Biochemist: The starting design is a 78-residue minibinder against a ricin B lectin domain-containing protein from Powellomycetaceae.

Target sequence: MFFAKFATATLLAVSANAAVTVSLKNSFGKCLDIPYDGQEQGQALQVYDCNGGDSQQWTIGDGTTFRVTSSSGLCLDTRGNGAGETPADLWECNNSAGQLWHWAGHSLVNSYDYCLDTRGNTGDSGAPVDLWECNGTGGQGWYY

Starting binder: MASESIEELIRKGKFIETKYRLLPVEVDGKLYYVLIEWRIYEVYDPSRGWYIDIVEEVPLALVEPEEVSEYARRYVGR

This is the structural model for those sequences.
């Protein structure tokens, strides 16, 4: 039956959004940042004054679920499963739920269903970025 | 260092659950939603020393915004 193949192919073809390279600002105007541009596996992330530098350059992959990669090609990653203020870090890209993101409004949600979160819901430079229950706060709003 | 394909990880993994998601997609400037079946497996990651979840995505339908409530009730449980 030719129709089933056509319908499946059409559905797959429409799922892609184009990749884009951006800075990601939280609702307080601070950028997702790699401290001291230390682009190494396990590097914890923060928000910091937006500076246009490599430490704040993020590529959002194509598709409805996507990876987010740093300027050196490491992935935005969840240390563990996202529960209990699990830190966000950089790690070698893999197929884990902690590295697959989607948009829910202006929140970035990993595939464990936790939101990328500014600890303390603050605009303080140096505040850690972690995973937390999605709560609609400014610390979980990400814009570009 | 892990370069294992999702198929290899699924074979090693323990099936956990199936979830349904409605995620927005833009097609030729118009908003749609994709109904996606997520099949979730748990796999040990020796590089990190803990278990991780692997998500296998199966797109099922392209949904117009007007129909989202019906699909949400049927597949996502409101």
């Amino acid at each position: 039956m030719f129709f089933a193949k056509f319908a499946t192919a059409t559905l797959l073809a429409v799922s892609a959004n184009a990749a884009v390279t951006v800075s990601l600002k939280n609702s307080f105007g601070k950028c997702l940042d790699i401290p001291y541009d230390g682009q190494e596996q396990g590097q914890a992330l923060q928000v910091y004054d937006c500076n246009g530098g490599d430490s704040q350059q993020w590529t959002i992959g194509d598709g409805t679920t996507f990876r987010v990669t740093s300027s050196s090609g490491l992935c935005l990653d969840t240390r563990g499963n996202g529960a209990g203020e699990t830190p966000a870090d950089l790690w070698e890209c893999n197929n884990s739920a902690g590295q697959l993101w989607h948009w829910a409004g202006h929140s970035l949600v990993n595939s464990y269903d936790y939101c990328l979160d500014t600890r303390g819901n603050t605009g303080d430079s140096g505040a850690p970025v972690d995973l937390w229950e999605c709560n609609g706060t400014g610390g979980q709003g990400w814009y570009y | 260092m892990a370069s294992e394909s999702i198929e290899e990880l699924i074979r090693k993994g323990k099936f956990i659950e199936t979830k349904y998601r409605l995620l927005p997609v833009e097609v030729d400037g118009k908003l749609y939603y994709v109904l996606i079946e997520w099949r979730i497996y748990e796999v040990y990651d020796p590089s990190r020393g803990w278990y991780i979840d692997i998500v296998e995505e199966v797109p099922l339908a392209l949904v117009e915004p007007e129909e989202v409530s019906e699909y949400a009730r049927r597949y996502v449980g409101r």

How does it sit?

Structural biologist: All structures and binding outcomes here are computed from models of the interface, not measured. The binder mostly presents its strands. Its K19 and R21 form salt bridges with target D113, while its third strand runs past target G80, N95 through A97, and T65. From a loop, binder R48 reaches target D77 and D89.

Biochemist: With that as the current lead, what does R48K+D53M do?

Structural biologist: Binder R48 pairs with those two aspartates and rests against target W91, near the like-charged R79. Binder D53 makes backbone hydrogen bonds to target A97 and Y112. The mutant is strongly disfavored by the calculation. It has no reliable placement on the target, and neither mutation can be blamed separately.

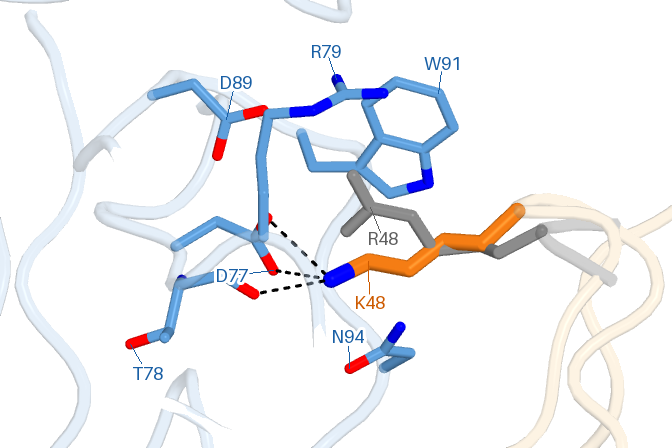
R48K near target D77, D89 and W91, with the old side chain gray, the new one orange and target residues blue. These views use one predicted model apiece and draw its polar contacts as dashes; the text counts only contacts that most of the models share.

Biochemist: What about P24I+V27K, in the first strand?

Structural biologist: Binder P24 grazes target T64, and binder V27 lies against target V14. The pair is predicted to impair binding greatly, leaving no dependable bound model. Lysine may suit that nonpolar contact poorly, though replacing proline could also matter.

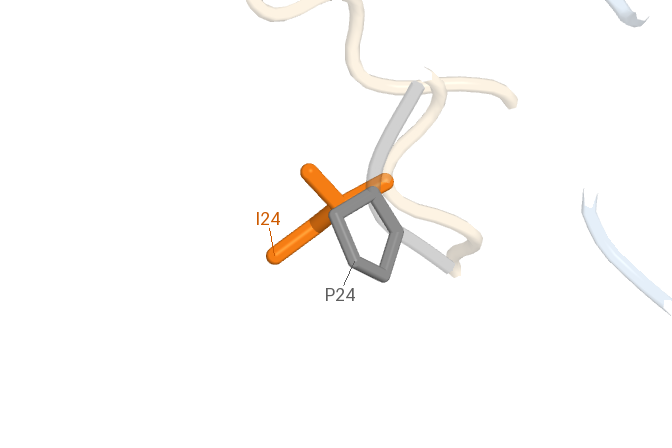
P24I overlaid on the lead's pose, with no target residue near enough to draw.

Biochemist: And R48E alone?

Structural biologist: This reverses the charge facing target D77 and D89. The calculation strongly disfavors it and settles on no convincing arrangement. A carboxylate would presumably repel the aspartates that arginine attracts.

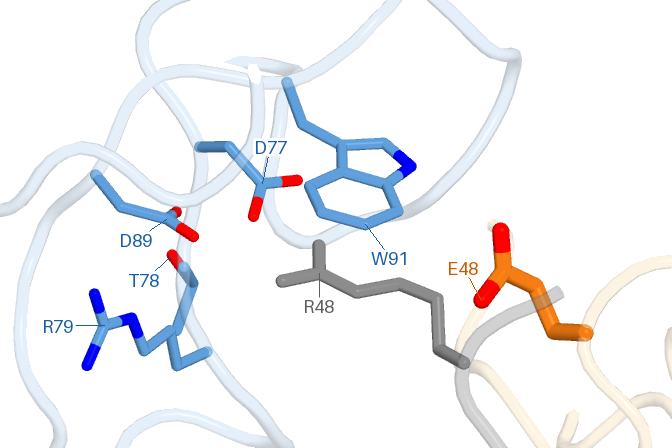
R48E overlaid on the lead's pose, beside target D77, R79, D89 and W91.

Biochemist: How does L62K fare?

Structural biologist: Binder L62, in the third strand, only brushes target L11. Lysine is predicted to impair binding severely, and the placement becomes uncertain. So slight a contact hardly explains that, although leucine might support the binder's own fold.

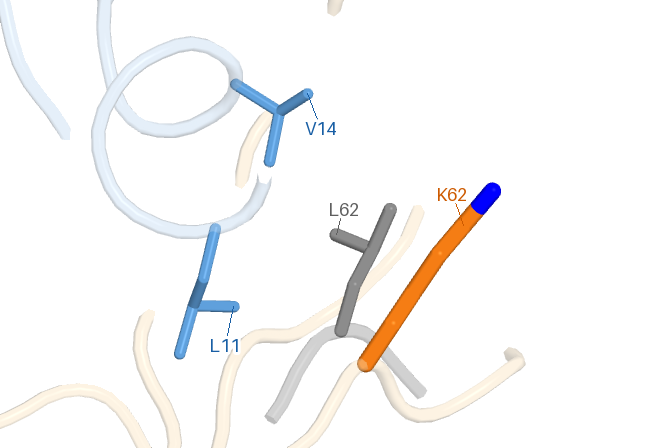
L62K overlaid on the lead's pose, near target L11 and V14.

Biochemist: What happens with L9N+D53K?

Structural biologist: Binder L9, in the first helix, just reaches target N95, while binder D53 bonds through its backbone to target A97 and Y112. This mutant is disfavored by the calculation. Lysine keeps those bonds, but asparagine finds no steady partner. Binder I6 gains target N94, and binder L23 leaves target T64. Which mutation costs more is unclear.

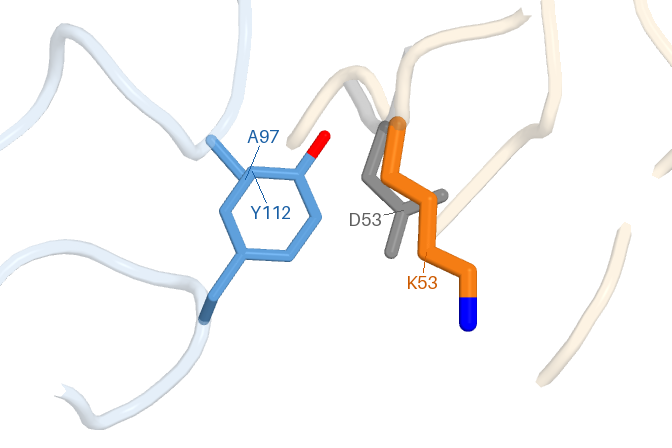
D53K with target A97 and Y112.

Biochemist: And a small polar residue in the loop, R48S?

Structural biologist: The arginine being replaced spans target D77, D89 and W91. Serine is predicted to impair binding sharply, with no trustworthy pose. Since a neutral residue also fares badly, losing arginine's charge and reach seems sufficient, even without repulsion.

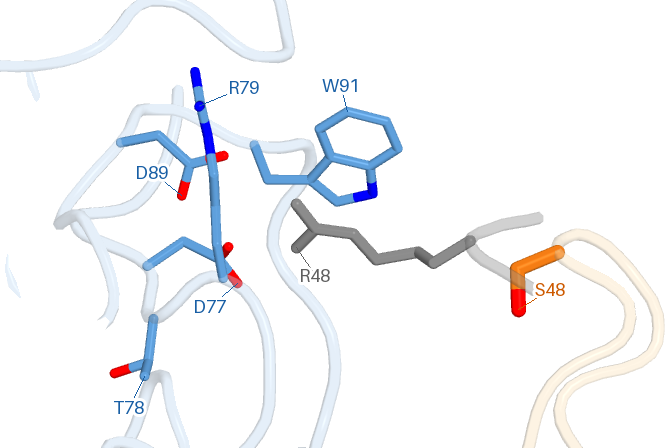
R48S overlaid on the lead's pose, beside target D77, D89 and W91.

Biochemist: What does V55G do?

Structural biologist: Binder V55 sits in the third strand against target A97. Glycine is heavily disfavored by the calculation, and no clear complex emerges. Branched valine favors strand geometry, so flexible glycine may loosen this segment as well as remove its packing.

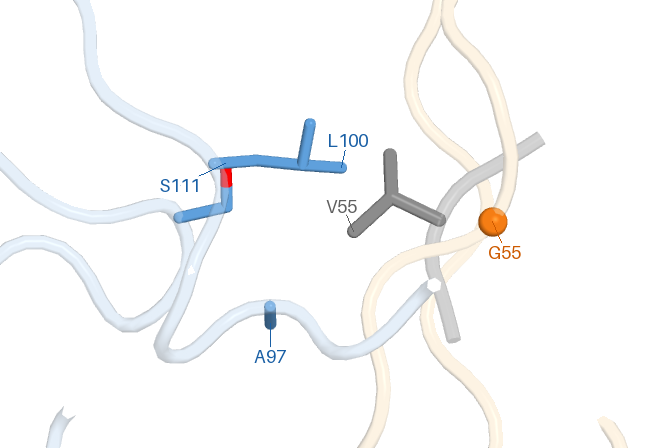
V55G overlaid on the lead's pose, with target A97, L100 and S111.

Biochemist: How about R48V+I52M?

Structural biologist: Binder R48 holds the target's aspartate pair, and binder I52 leans on target S96. Together the mutations are predicted to impair binding greatly. The new contacts cannot be assigned with confidence. Losing arginine is probably enough, so this says little about methionine.

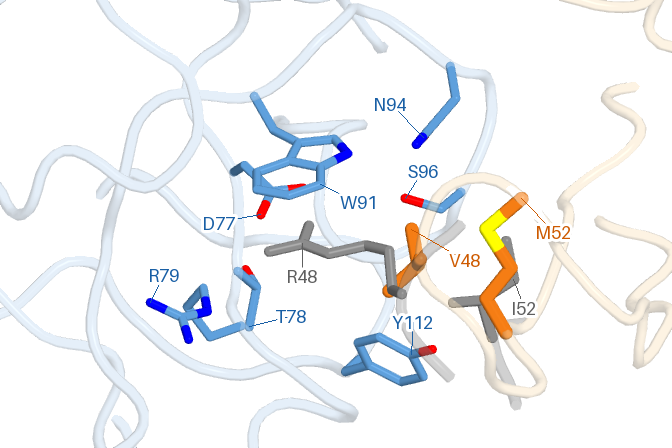
R48V+I52M with target D77, W91 and S96.

Biochemist: And I52V+D53Q?

Structural biologist: These third-strand neighbors meet target S96 and, through the backbone, target A97 and Y112. The mutant is strongly favored by the calculation and becomes the current lead. Both positions keep their partners. Binder M1 gains target N94 and S96, binder W38 gains target H102, and binder V55 eases off target A97. Trimming a side chain or removing a charge may let the binder settle differently.

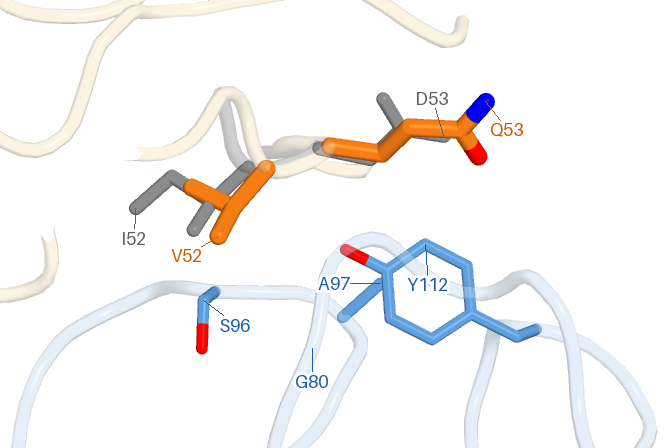
I52V+D53Q with target G80, S96, A97 and Y112.

Biochemist: From that lead, what does Q53F+V55G give?

Structural biologist: Binder Q53 has the backbone bonds to target A97 and Y112, and binder V55 now only skims target A97 and S111. The pair is predicted to impair binding severely, with no credible pose. Glycine does likewise by itself in the starting design, so strand flexibility is a plausible cause.

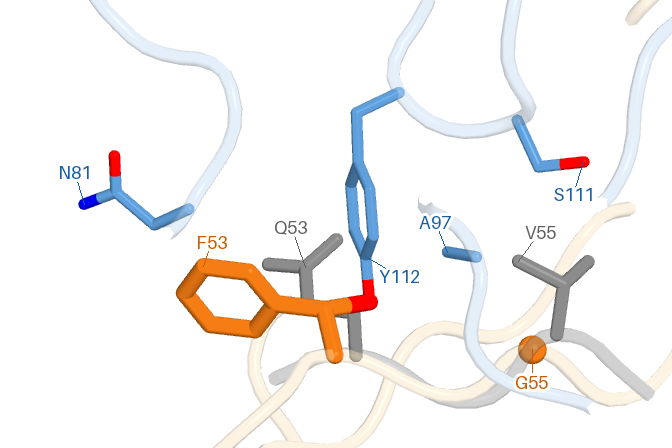
Q53F+V55G with target N81, A97, S111 and Y112.

Biochemist: What about W50M+E57V?

Structural biologist: Both are in the third strand. Binder W50 covers target R79, G80 and N81 and hydrogen-bonds to the G80 backbone. Binder E57 hydrogen-bonds to target T65. The calculation strongly disfavors this mutant. Methionine touches only target G80, and valine meets target T65 without the bond. Lost hydrogen bonds and reduced coverage could both contribute.

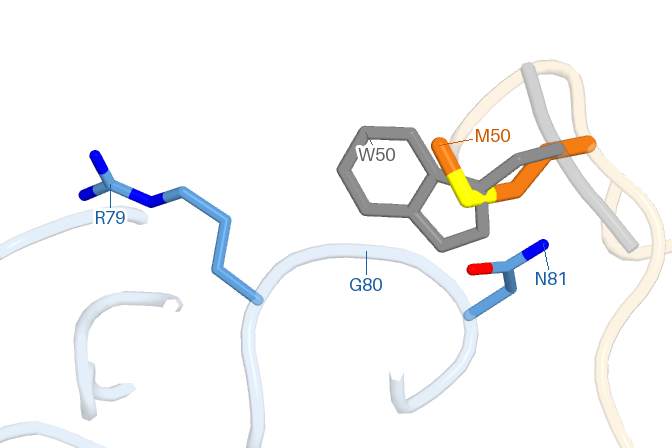
W50M with target R79, G80 and N81.

Biochemist: And the reversion Q53D?

Structural biologist: Binder Q53 uses its main chain to engage target A97 and Y112. Predicted binding is essentially unchanged, and the current lead keeps glutamine. Aspartate makes the same bonds, while binder V55 regains target A97 and binder W50 loses target N81. This mutant differs from the start only by I52V, which points to valine as the source of the earlier gain.

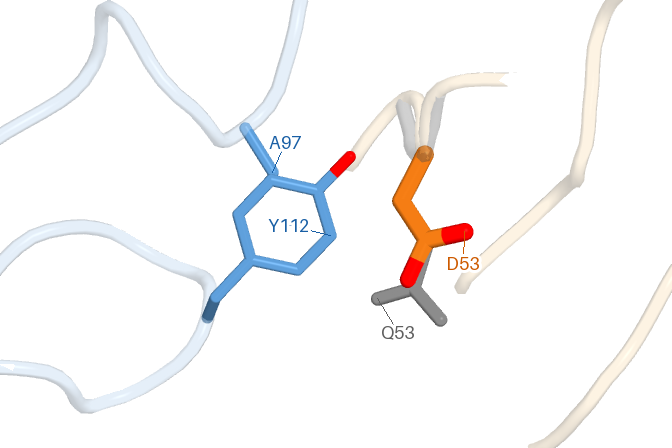
Q53D with target A97 and Y112.

Biochemist: What if it comes as W50G+Q53D?

Structural biologist: Binder W50 lies across the target's R79 to N81 loop, and binder Q53 bonds to target A97 and Y112. The combination is predicted to impair binding. Aspartate keeps the backbone bonds, but glycine has no lasting contact, and binder R48 trades its salt bridge with target D89 for a bond to the target's T78 backbone. Since Q53D alone changes little, the missing indole is the likely cause.

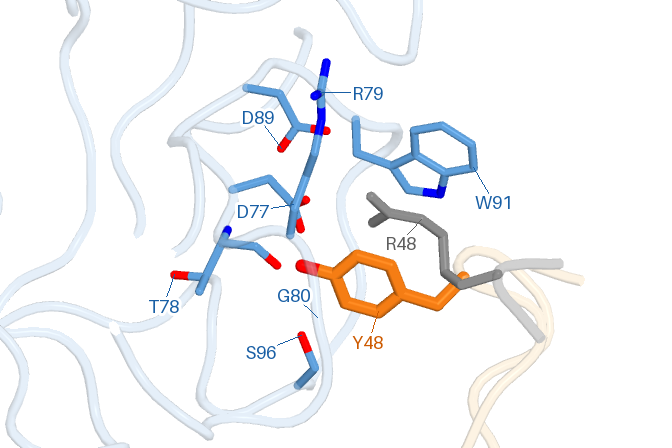
R48Y overlaid on the lead's pose, near target D77, D89 and W91.

Biochemist: And R48Y+I54Y, on that same lead?

Structural biologist: Binder R48 engages target D77, D89 and W91, and binder I54 rests on target N95. The double tyrosine mutant is heavily disfavored by the calculation and cannot be placed reliably. An aromatic ring probably cannot replace the salt bridges, though extra bulk at binder position 54 may also count.

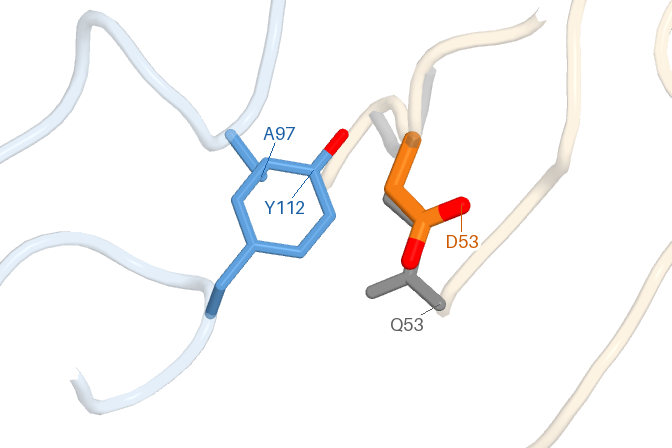
Q53D, from W50G+Q53D, beside target A97 and Y112.

Biochemist: How does I6L+P24Q fare?

Structural biologist: Binder I6, in the first helix, contacts target N95, while binder P24 lightly touches target N17, T64 and W103. The pair is predicted to improve binding and becomes the current lead. Leucine keeps target N95, and glutamine settles against target W103. Binder E26 gains a backbone bond with target N17, binder I36 meets target T64, and binder P59 shifts from target L11 to A9. Removing proline may free the strand to pair, but neither mutation is isolated.

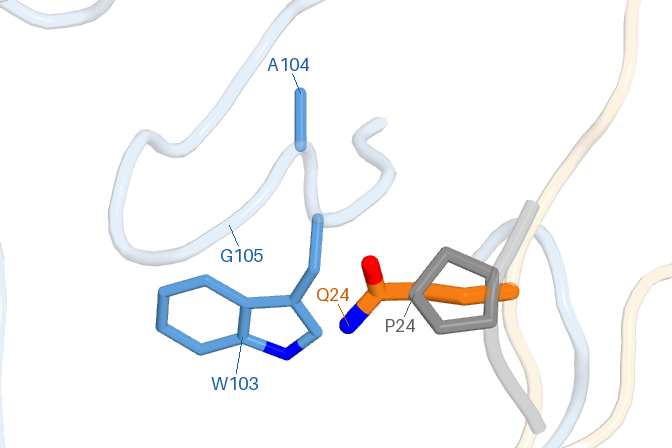
P24Q with target W103, A104 and G105.

Biochemist: And next door, V25A?

Structural biologist: Binder V25 sits against target A16 and T64. Alanine is favored by the calculation and is carried into the current lead. It contacts target L12, as binder V34 now does, and binder Q24 adds a backbone bond to target N17. Binder I36 loses target T64, and binder E67 loses its salt bridge with target K5. The smaller side chain may let the target's helix fit more snugly.

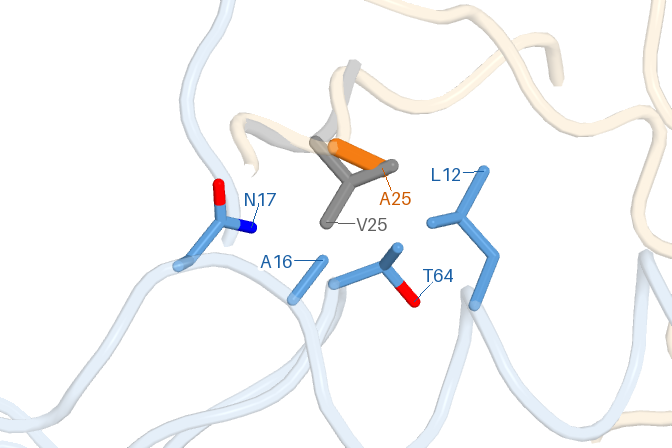
V25A with target L12, A16, N17 and T64.

Biochemist: What does L9D+Q24A do?

Structural biologist: Binder L9 grazes target N95. Binder Q24 lies on target W103 and A104 and hydrogen-bonds to target N17 and G105. The mutant is predicted to impair binding greatly. Aspartate has no stable partner, alanine only skims target N17 and T64, and binder M1 and E4 lose their hold on target N94 through S96, despite some new packing nearby. Either glutamine's lost reach or aspartate's poor fit in a helix could be responsible.

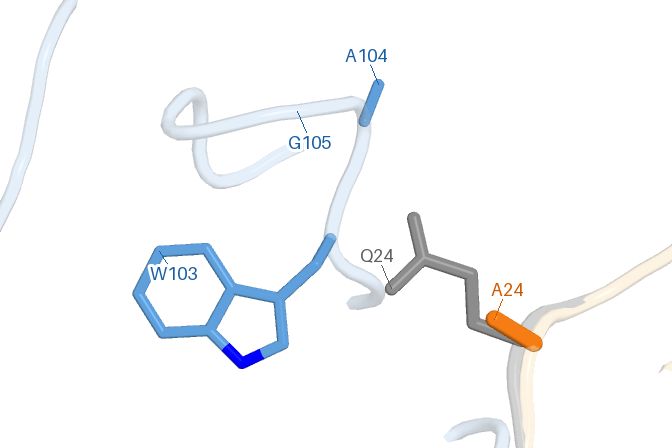
Q24A with target W103, A104 and G105.

Biochemist: And L9I+L62D?

Structural biologist: Binder L9 is at the edge of target N95, and binder L62 brushes target K5, T8, A9 and L12. The calculation strongly disfavors the pair. Isoleucine now contacts target N95 and aspartate meets target L12, but binder Q24, A25 and V34 lose contacts with target N17, L12 and A9, respectively. Charge beside this largely nonpolar helix may be the problem, as with L62K, though isoleucine's share is unknown.

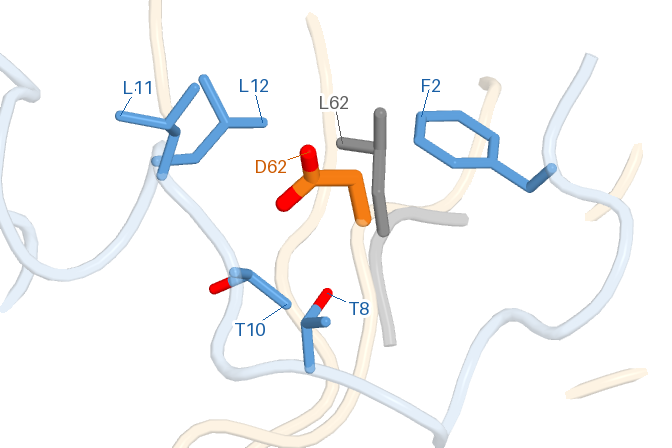
L62D with target F2, T8, L11 and L12.

Biochemist: Which design comes out best overall?

Structural biologist: The one carrying I6L+P24Q+V25A+I52V+D53Q. It has a confidently modelled interface and is predicted to improve binding greatly over the start.

Final binder: MASESLEELIRKGKFIETKYRLLQAEVDGKLYYVLIEWRIYEVYDPSRGWYVQIVEEVPLALVEPEEVSEYARRYVGR

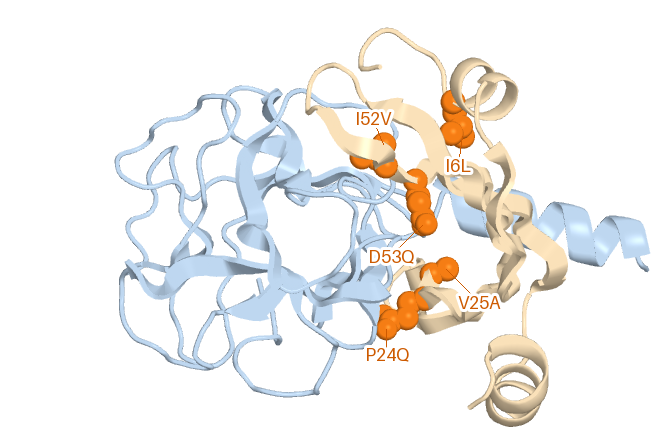
The whole final complex, with the target pale blue, the binder pale orange and side chains that differ from the start as orange spheres.

Biochemist: So what does this target want from a binder?

Structural biologist: The predictions favor arginine at binder position 48, facing target D77, D89 and W91, and a broad tryptophan at binder position 50 over the target's G80 loop. In the binder's third strand they favor valine at 52 and 55, while 53 works through its backbone and accepts aspartate or glutamine. Binder K19 and R21 keep their salt bridges with target D113, and binder E57 its hydrogen bond to target T65, although none is tested alone.

In the binder's first strand, they favor a small alanine at 25 against target L12, and glutamine at 24 against target W103, the latter arriving together with leucine at binder position 6. They argue against replacing binder R48, putting glycine at binder positions 50 or 55, or placing a charge at binder position 62. Polar residues at binder position 9 and lysine at 27 also look risky, but appear only alongside other mutations.